Mutating a minibinder against an Hpt domain-containing protein

The binder covers a mostly helical face of its target, an Hpt domain-containing protein from Eubacteriales. Phenylalanines and a methionine give this surface a hydrophobic center. Around it lie a loop tyrosine, several arginines and lysines, and a stretch rich in acidic residues.

Target sequence: MSLYKFYRAIDGDFEAACRRFYNENMLQKFLIRFLDEPCCAELNDALGRHDRDAAIKAVHTLTGQARSFGFIRLEKKSAALLQALRGNRDEEITELRYEVTAEYIGIVQAIRSLASELGIFM

Starting minibinder, 80 residues: MSNYRDELKFIKEALEDALKQLKKKGASKEAVKEVFDAYANLAKSALDGLEEEGDDEARDEYREAFRELKKKVDKIIKAQ

Folding the sequences together gives this model.
């Protein structure tokens, strides 16, 4: 039930994630490992430096990860940010950066709660 | 940072096991590709990490390993 609770908390697609990772045990292991993924930090660093190409690379990778894990809201927001970056739509980039970061933080907090419940992965 | 080799090893082994089970079950072309793509997406960040650290030998080794796994995927799909 821990994985079901996690996906409900983030409004994610549990069935798709299970299908993509083949089984729940493997999905759980990769969720814990997601805490170490640098893409969101790299995205925000690139945006702060005004390095559009680096930001595109980071957000493209983050979008793929979000899709794999069934993080529906993160996938939508990061894909929208990717398109705004490709189109140089500065007002959208600013707003979507905050939305992506907020969603990412919520997911990280939910993963930390999952790990705490399991005890054996922290 | 030094954990990129460990991450890629974990991803590779998990994918190898998943593909073995999918082949055993006669999984559809779409199911096999969906699983491969999910794991490949996870490997991308760690491969980039090896490149940034200048560990070109490990990066090239793992790129080749994933290329070989793609060939296995193609064989599984073709057998259908």
């Amino acid at each position: 039930m821990s994985l079901y609770k996690f996906y409900r908390a983030i409004d994610g697609d549990f069935e798709a994630a299970c299908r993509r990772f083949y089984n729940e045990n493997m999905l759980q292991k990769f969720l814990i490992r997601f805490l170490d993924e640098p893409c969101c930090a790299e995205l925000n660093d690139a945006l702060g430096r005004h390095d559009r190409d680096a930001a595109i690379k980071a957000v493209h990778t983050l979008t793929g990860q979000a899709r794999s894990f069934g993080f529906i809201r993160l996938e939508k927001k990061s894909a929208a940010l990717l398109q705004a970056l490709r189109g140089n739509r500065d007002e959208e980039i600013t707003e979507l950066r905050y939305e992506v970061t907020a969603e990412y933080i919520g997911i990280v907090q939910a993963i930390r709660s999952l790990a705490s419940e399991l005890g054996i992965f922290m | 940072m030094s954990n990129y080799r460990d991450e890629l090893k974990f991803i590779k082994e998990a994918l190898e096991d998943a593909l073995k089970q999918l082949k055993k079950k006669g999984a559809s072309k779409e199911a096999v590709k969906e699983v491969f793509d999910a794991y490949a997406n996870l490997a991308k960040s760690a491969l980039d990490g090896l490149e940034e650290e200048g560990d070109d030998e490990a990066r090239d080794e793992y790129r080749e390993a994933f290329r070989e796994l793609k060939k296995k995927v193609d064989k599984i799909i073709k057998a259908q």

The binder meets this face with two helices. Helix 1 lays Phe10 and Ile11 against target Phe30 and continues past target Tyr22, while helix 2 runs from target Arg19 and Arg20, across the phenylalanines, to Lys57. All structures and binding outcomes here are computational predictions, not experimental measurements. Each variant is made from the best design so far and compared with it.

Variant 1. Ala46Tyr places a large aromatic side chain on binder helix 2, where the alanine has no steady contact with the target. The mutation is predicted to improve binding and is carried forward. Tyr46 rests against target Pro38. Elsewhere, binder Glu7 is no longer close to the like-charged target Glu37, and the backbone of binder Ala38 loses its hydrogen bond to target Ser68. Aromatic rings pack well on proline, so the gain probably comes from reaching surface that alanine cannot.

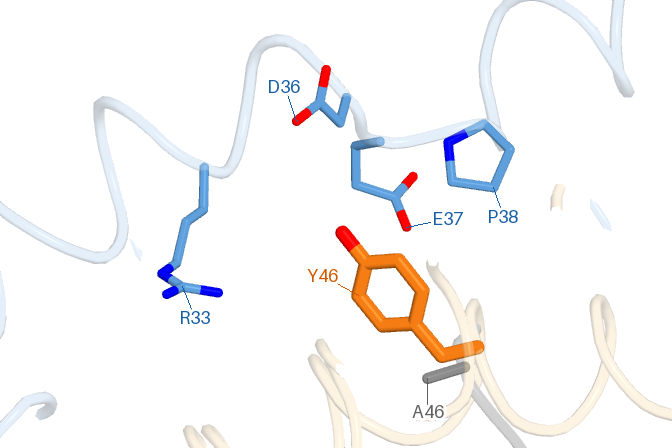
Ala46Tyr beside target Arg33, Asp36, Glu37 and Pro38, with the old side chain in gray, the new one in orange and target residues in blue. Dashes in these pictures mark polar contacts in a single prediction; only those that persist from model to model count as bonds in the text.

Variant 2. Asp48Ser shortens and neutralizes a helix 2 residue that lies against target Lys57 and forms a salt bridge with it. The change is predicted to be tolerated, with no clear gain, so Asp48 stays. Serine only grazes Lys57, which suggests that this salt bridge contributes little overall, as is common for charge pairs exposed to water.

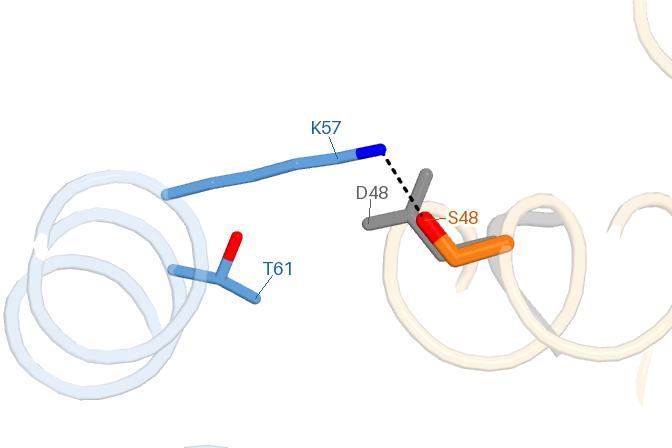
Asp48Ser with target Lys57 and Thr61.

Variant 3. Ala38Leu enlarges a helix 2 residue whose methyl group sits against target Arg20. It is predicted to be severely damaging and is dropped. The variant cannot be placed reliably on the target, so its contacts are unknown. Plausibly, the helix passes too close to the target here to accommodate leucine easily.

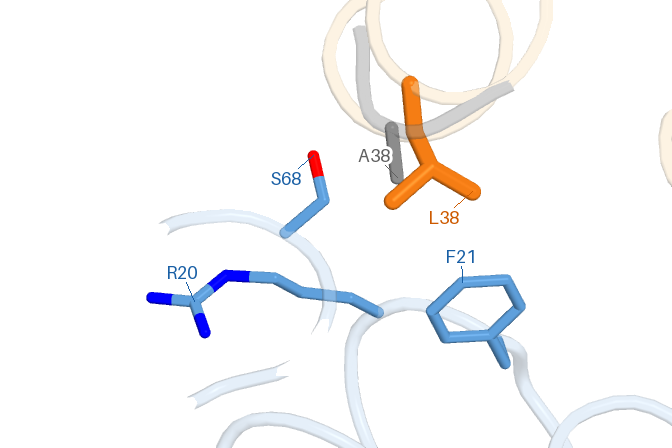
Ala38Leu with target Arg20, Phe21 and Ser68.

Variant 4. Ala18Gln puts a longer, polar side chain on helix 1, where alanine touches target Tyr22. This variant underperforms by a wide margin in silico, and alanine is retained. No dependable model of the complex emerges. A small nonpolar residue may leave room for the tyrosine ring that glutamine would take away.

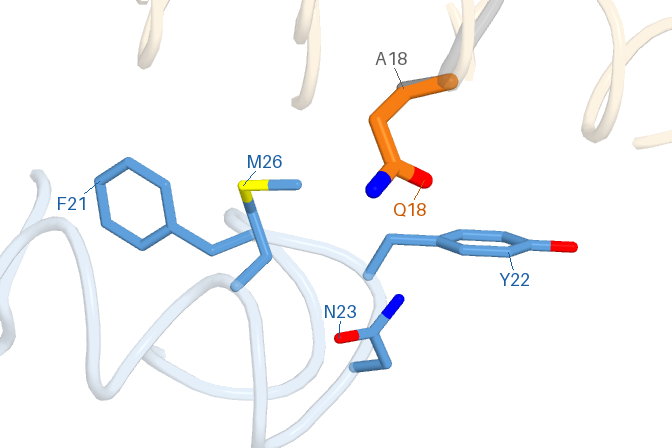
Ala18Gln with target Phe21, Tyr22, Asn23 and Met26.

Variant 5. Leu42Lys introduces a positive charge on helix 2, where leucine nestles among target Phe21, Phe30 and Phe69. The mutation is computed to be highly unfavorable and is not kept. The bound arrangement is uncertain, but the likely problem is burial of a charge: lysine would have to shed water to enter this hydrophobic patch.

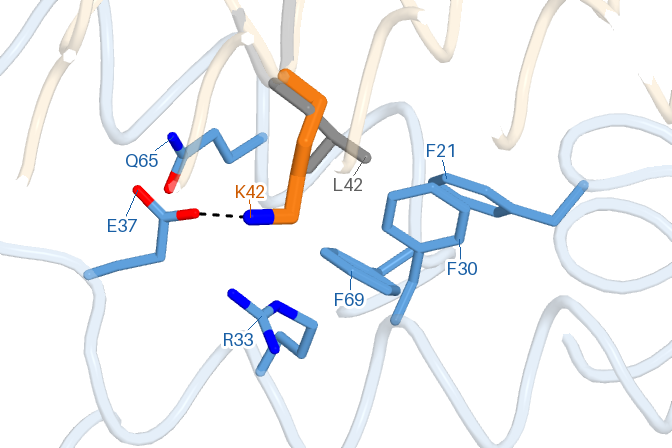
Leu42Lys with target residues including Phe21, Phe30 and Phe69.

Variant 6. Ser45Asp replaces a helix 2 serine that hydrogen-bonds to target Glu37 and touches Pro38. It is predicted to impair binding greatly, so serine remains. Asp45 instead contacts target Thr61 and hydrogen-bonds to Gln65. Binder Tyr46 picks up a hydrogen bond to target Glu37, while binder Asp48 loses its salt bridge to target Lys57. Exchanging a hydrogen-bond donor for a carboxylate near Glu37 probably creates repulsion that the new contacts cannot offset.

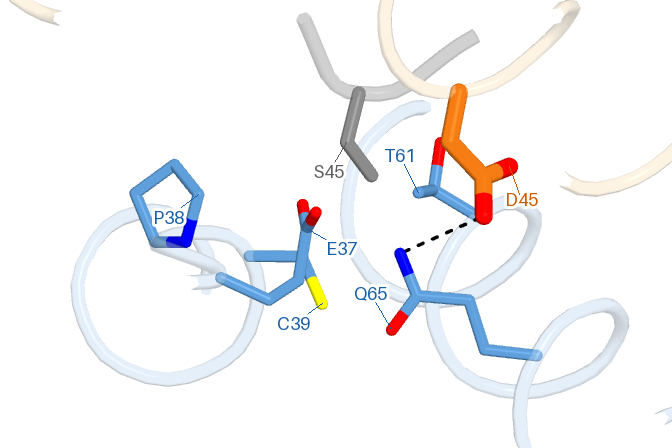
Ser45Asp with target Glu37, Pro38, Cys39, Thr61 and Gln65.

Variant 7. Leu22Glu puts an acid in place of a helix 1 leucine that leans on target Tyr22. The variant is predicted to bind far more weakly and is set aside. Glu22 still touches the tyrosine, but binder Phe10 loses contact with target Met26, while binder Tyr46 gains packing and a hydrogen bond with target Glu37. A contact can survive and still lose its value: glutamate is probably a poorer partner for the ring than a nonpolar side chain.

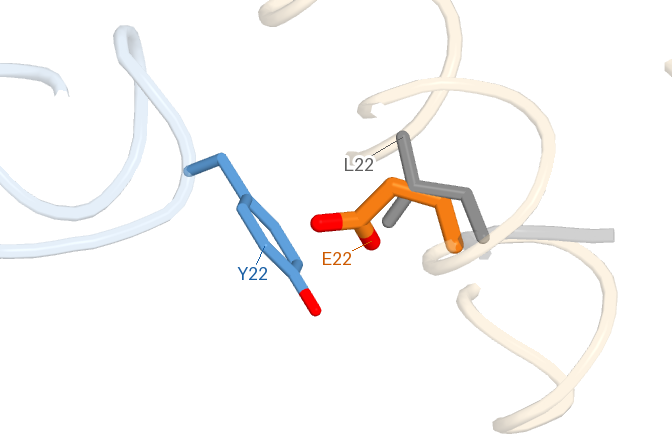
Leu22Glu with target Tyr22.

Variant 8. Glu7Asn substitutes a shorter, neutral amide for a helix 1 glutamate that forms a salt bridge with target Arg33. The mutation is computed to be favorable and joins Ala46Tyr in the best design so far. Asn7 hydrogen-bonds to target Arg33 and Asp36. Binder Asp6 takes over the salt bridge to Arg33, and binder Tyr46 hydrogen-bonds to that arginine's backbone. An amide both donates and accepts hydrogen bonds, which may suit this patch of mixed charge better than an acid does.

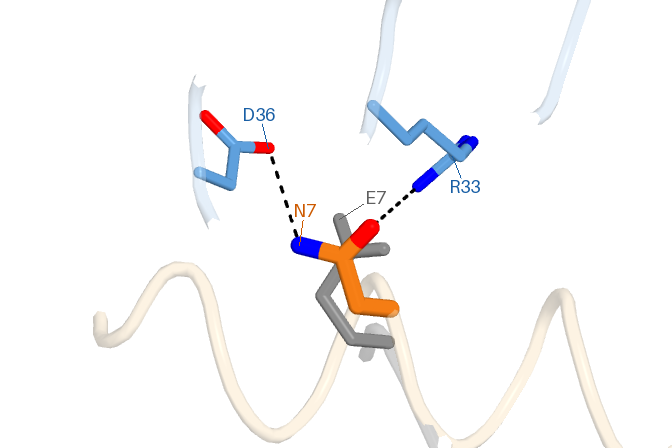
Glu7Asn with target Arg33 and Asp36.

Variant 9. Leu42Gly removes the helix 2 side chain that now contacts target Phe21, Phe30, Gln65 and Phe69. It is predicted to be very damaging and is discarded. No trustworthy binding geometry is found. Glycine would presumably leave a hole at the hydrophobic center, and its flexibility may also destabilize the helix.

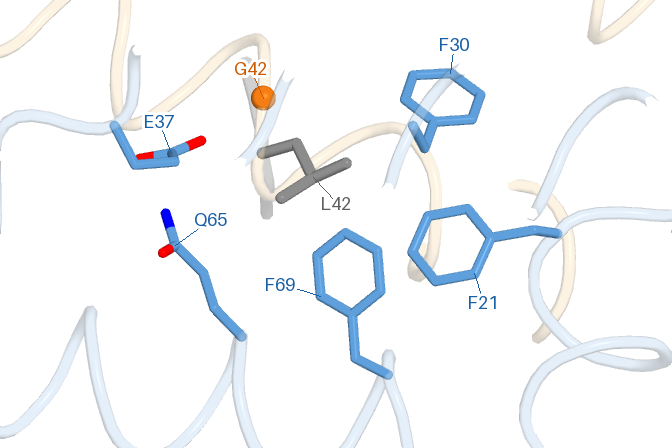
Leu42Gly, overlaid on the earlier design's pose, with target Phe21, Phe30, Glu37, Gln65 and Phe69.

Variant 10. Val35Ala trims a helix 2 residue that only brushes target Arg19, Arg20 and Tyr22. The variant strongly underperforms in silico, and valine stays. Ala35 keeps just a faint contact with Arg20, while binder Ala14 and Asp48 gain packing against target Met26 and Lys57, respectively. These contacts do not explain so large a loss, though valine may help support the binder's own helices.

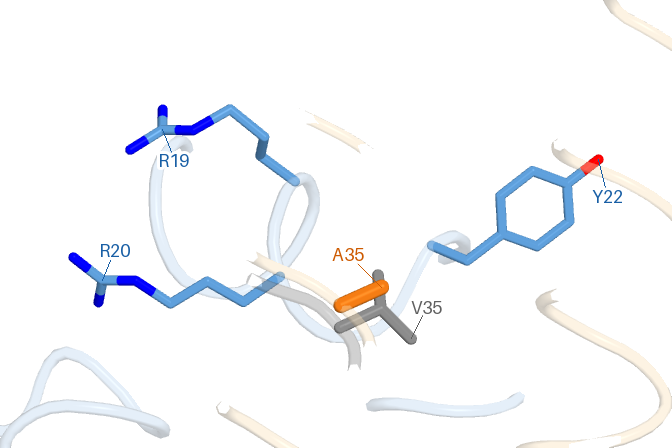
Val35Ala with target Arg19, Arg20 and Tyr22.

Variant 11. Tyr4Gly removes a ring at the start of helix 1 that lies against target Pro38. Binding is predicted to be much weaker, so the tyrosine is kept. Gly4 has no lasting target contact, and target Asp36 loses both its hydrogen bond with binder Asn7 and its packing with binder Tyr46. Binder Ala14 and Asp48 again gain contacts. Tyr4 seems to hold this end of the interface in place for its neighbors, although glycine could also fray the helix.

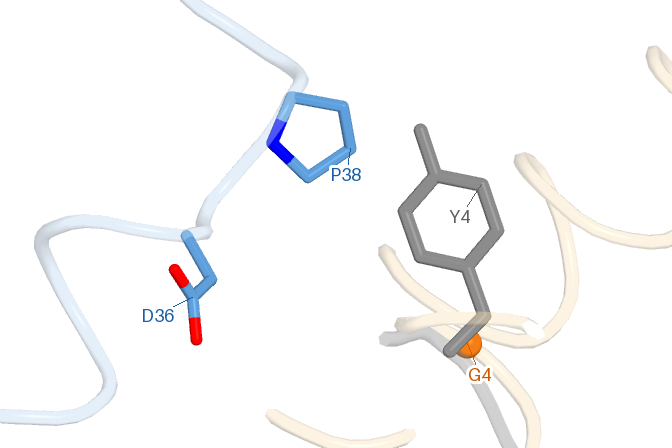
Tyr4Gly with target Asp36 and Pro38.

Variant 12. Asp48Asn turns the helix 2 acid paired with target Lys57 into an amide of similar size. It is predicted to be advantageous and is adopted. Asn48 lies against Lys57 and hydrogen-bonds to target Thr61. Binder Glu51 now supplies the salt bridge to Lys57, and binder Glu52 is no longer near target Glu42. The benefit may come from adding a hydrogen bond, which serine did not make, while a neighbor preserves the charge pairing.

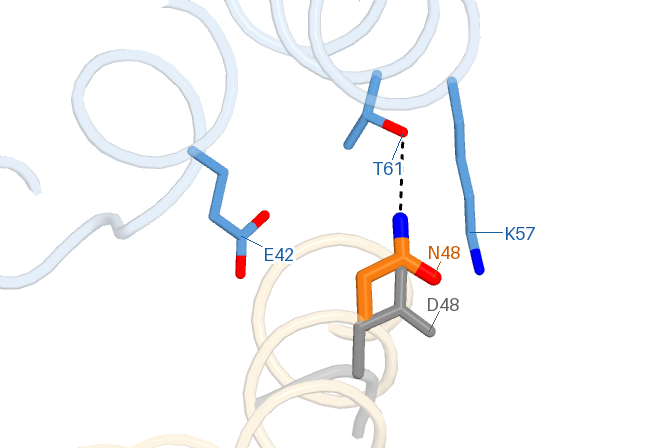
Asp48Asn with target Glu42, Lys57 and Thr61.

Variant 13. Leu22Ile moves the branch point of the helix 1 side chain resting on target Tyr22. The mutation is computed to be unfavorable, and leucine is retained. Ile22 still meets the ring, and binder Ala14 gains contact with target Met26 and Phe30, so the contacts offer no clear explanation. Leucine's shape, or its greater preference for helices, may matter.

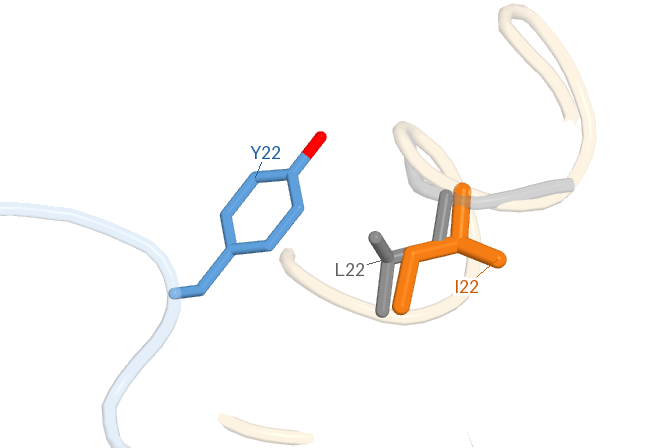
Leu22Ile with target Tyr22.

Variant 14. Val35Ala is now made in the design carrying Asn48, where the valine still skims target Arg19, Arg20 and Tyr22. It is predicted to impair binding, less severely than before, and is not adopted. Alanine again just reaches Arg20. Binder Ala14 gains contact with target Met26 and Phe30, and the backbone of binder Ala38 hydrogen-bonds to target Ser68. A loss in both backgrounds suggests that valine has a role its light contacts do not reveal.

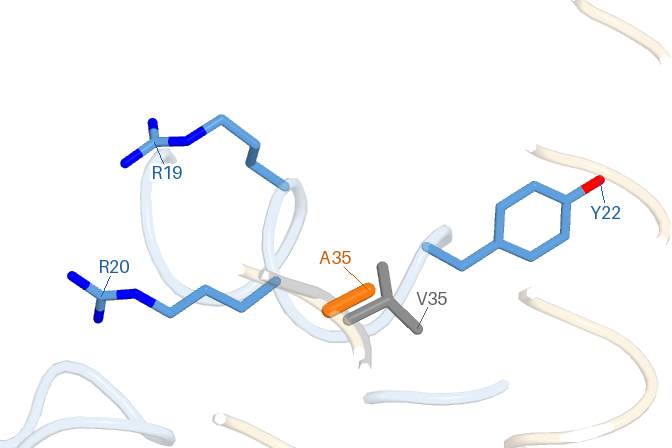
Val35Ala with target Arg19, Arg20 and Tyr22.

Variant 15. Asn48Lys puts a long, positive side chain where the helix 2 asparagine touches target Lys57 and hydrogen-bonds to Thr61. The variant is predicted to bind more weakly, so Asn48 stays. Lys48 gives up those contacts and scarcely reaches target Glu42. Binder Glu51 loses its salt bridge and binder Glu52 returns near Glu42, although binder Asn41 gains a hydrogen bond to the backbone of target Gly64. The lost Thr61 bond and repulsion from Lys57 are likely causes.

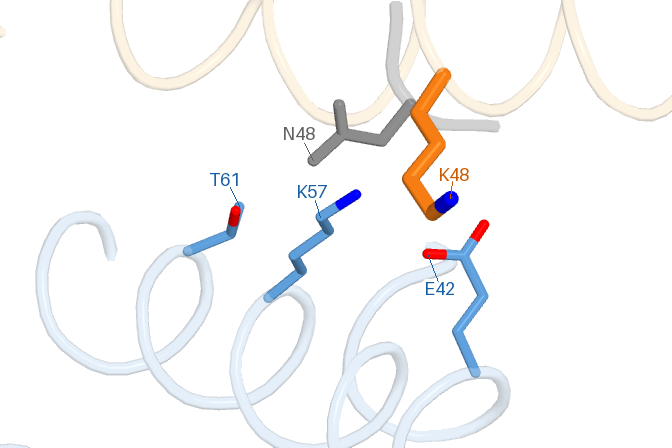
Asn48Lys with target Glu42, Lys57 and Thr61.

Variant 16. Ala38Leu is made in the current background, where this helix 2 alanine sits against target Arg20 and Phe21. It underperforms in silico, though less sharply than earlier, and is left out. Leu38 touches the same residues, but binder Glu34 loses its packing and salt bridge with target Arg19, and binder Ala18 parts from target Tyr22. The added bulk appears to wedge neighboring contacts apart.

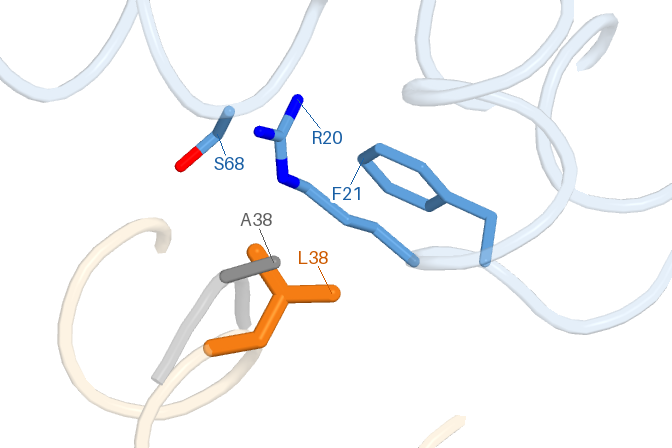
Ala38Leu with target Arg20, Phe21 and Ser68.

Variant 17. Leu42Ile reshapes the helix 2 side chain seated among target Phe21, Phe30 and Phe69. This variant is predicted to bind more tightly and becomes the best design so far. Ile42 keeps those contacts and also reaches target Gln65. New packing appears between binder Asn7 and target Arg33, binder Ala14 and target Met26, and binder Lys44 and target Thr61. Isoleucine preserves the hydrophobic character that lysine and glycine lack, and its shape may let both helices settle closer.

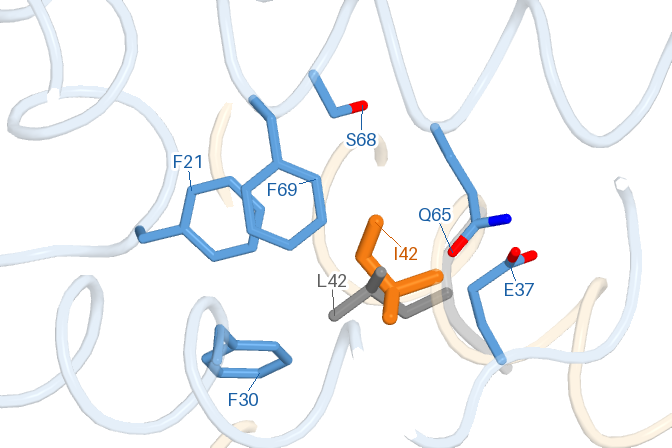
Leu42Ile with target residues including Phe21, Phe30, Gln65 and Phe69.

Variant 18. Asn3Gln lengthens an amide in the loop before helix 1, where asparagine touches target Asp36. Predicted binding is essentially unchanged, and Asn3 remains. Gln3 hydrogen-bonds to the backbone of Asp36. Near a chain end, such a bond may only just repay the cost of ordering a flexible side chain.

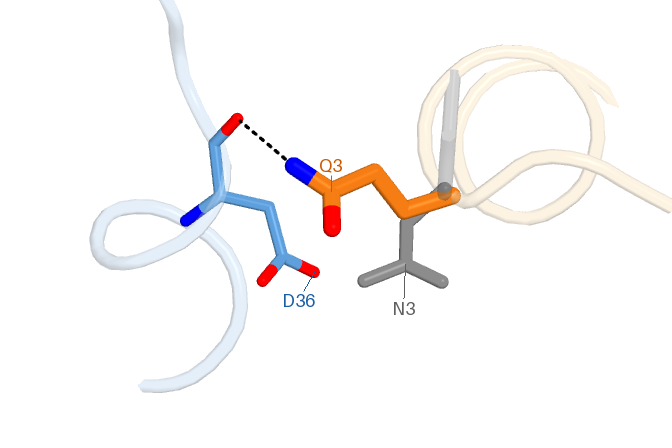
Asn3Gln with target Asp36.

Variant 19. Glu34Lys reverses the charge of a helix 2 residue that lies against target Arg19 and Arg20 and forms salt bridges with them. The mutation is computed to be strongly unfavorable and is not kept. The modelling yields no convincing complex. Most likely, attraction to the arginines is replaced by repulsion.

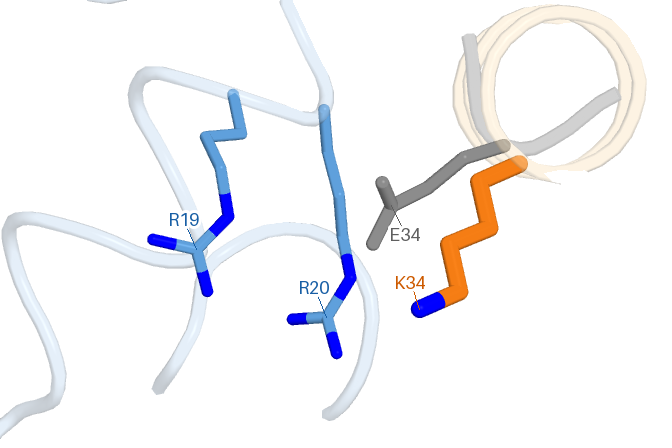
Glu34Lys with target Arg19 and Arg20.

The best design overall carries Glu7Asn+Leu42Ile+Ala46Tyr+Asp48Asn. It is predicted to bind far more tightly than the starting design, and its interface is modelled with confidence.

Final sequence: MSNYRDNLKFIKEALEDALKQLKKKGASKEAVKEVFDAYANIAKSYLNGLEEEGDDEARDEYREAFRELKKKVDKIIKAQ

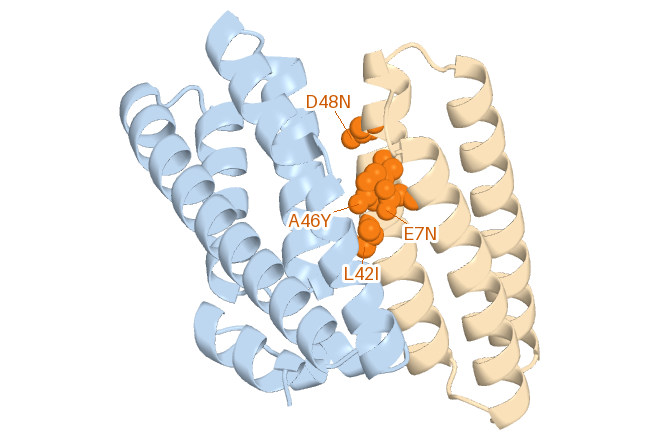
The whole final complex, with the target in pale blue, the binder in pale orange and the side chains that differ from the start as orange spheres.

At the center of this target, the predictions favor a branched hydrophobic residue at binder position 42, against target Phe21, Phe30 and Phe69, with isoleucine ahead of leucine. Binder Phe10, Ile11 and Tyr39 also cover this region, although no variant tests them. Around target Tyr22, the preferred binder residues are a small Ala18 and a nonpolar Leu22, and at target Pro38 they are the aromatic Tyr4 and Tyr46. Near target Arg19 and Arg20, the predictions favor an acid at binder position 34, valine at 35 and a compact alanine at 38.

Along the polar rim, they favor neutral hydrogen-bonding side chains: binder Asn7 for target Arg33 and Asp36, Ser45 for target Glu37, and Asn48 for target Thr61, with binder Asp6 and Glu51 supplying the nearby salt bridges. They argue against charges on the aromatic patches, like charges facing target Arg19, Arg20, Glu37 or Lys57, added bulk at binder positions 18 and 38, and cutting back the side chains at binder positions 4, 35 and 42.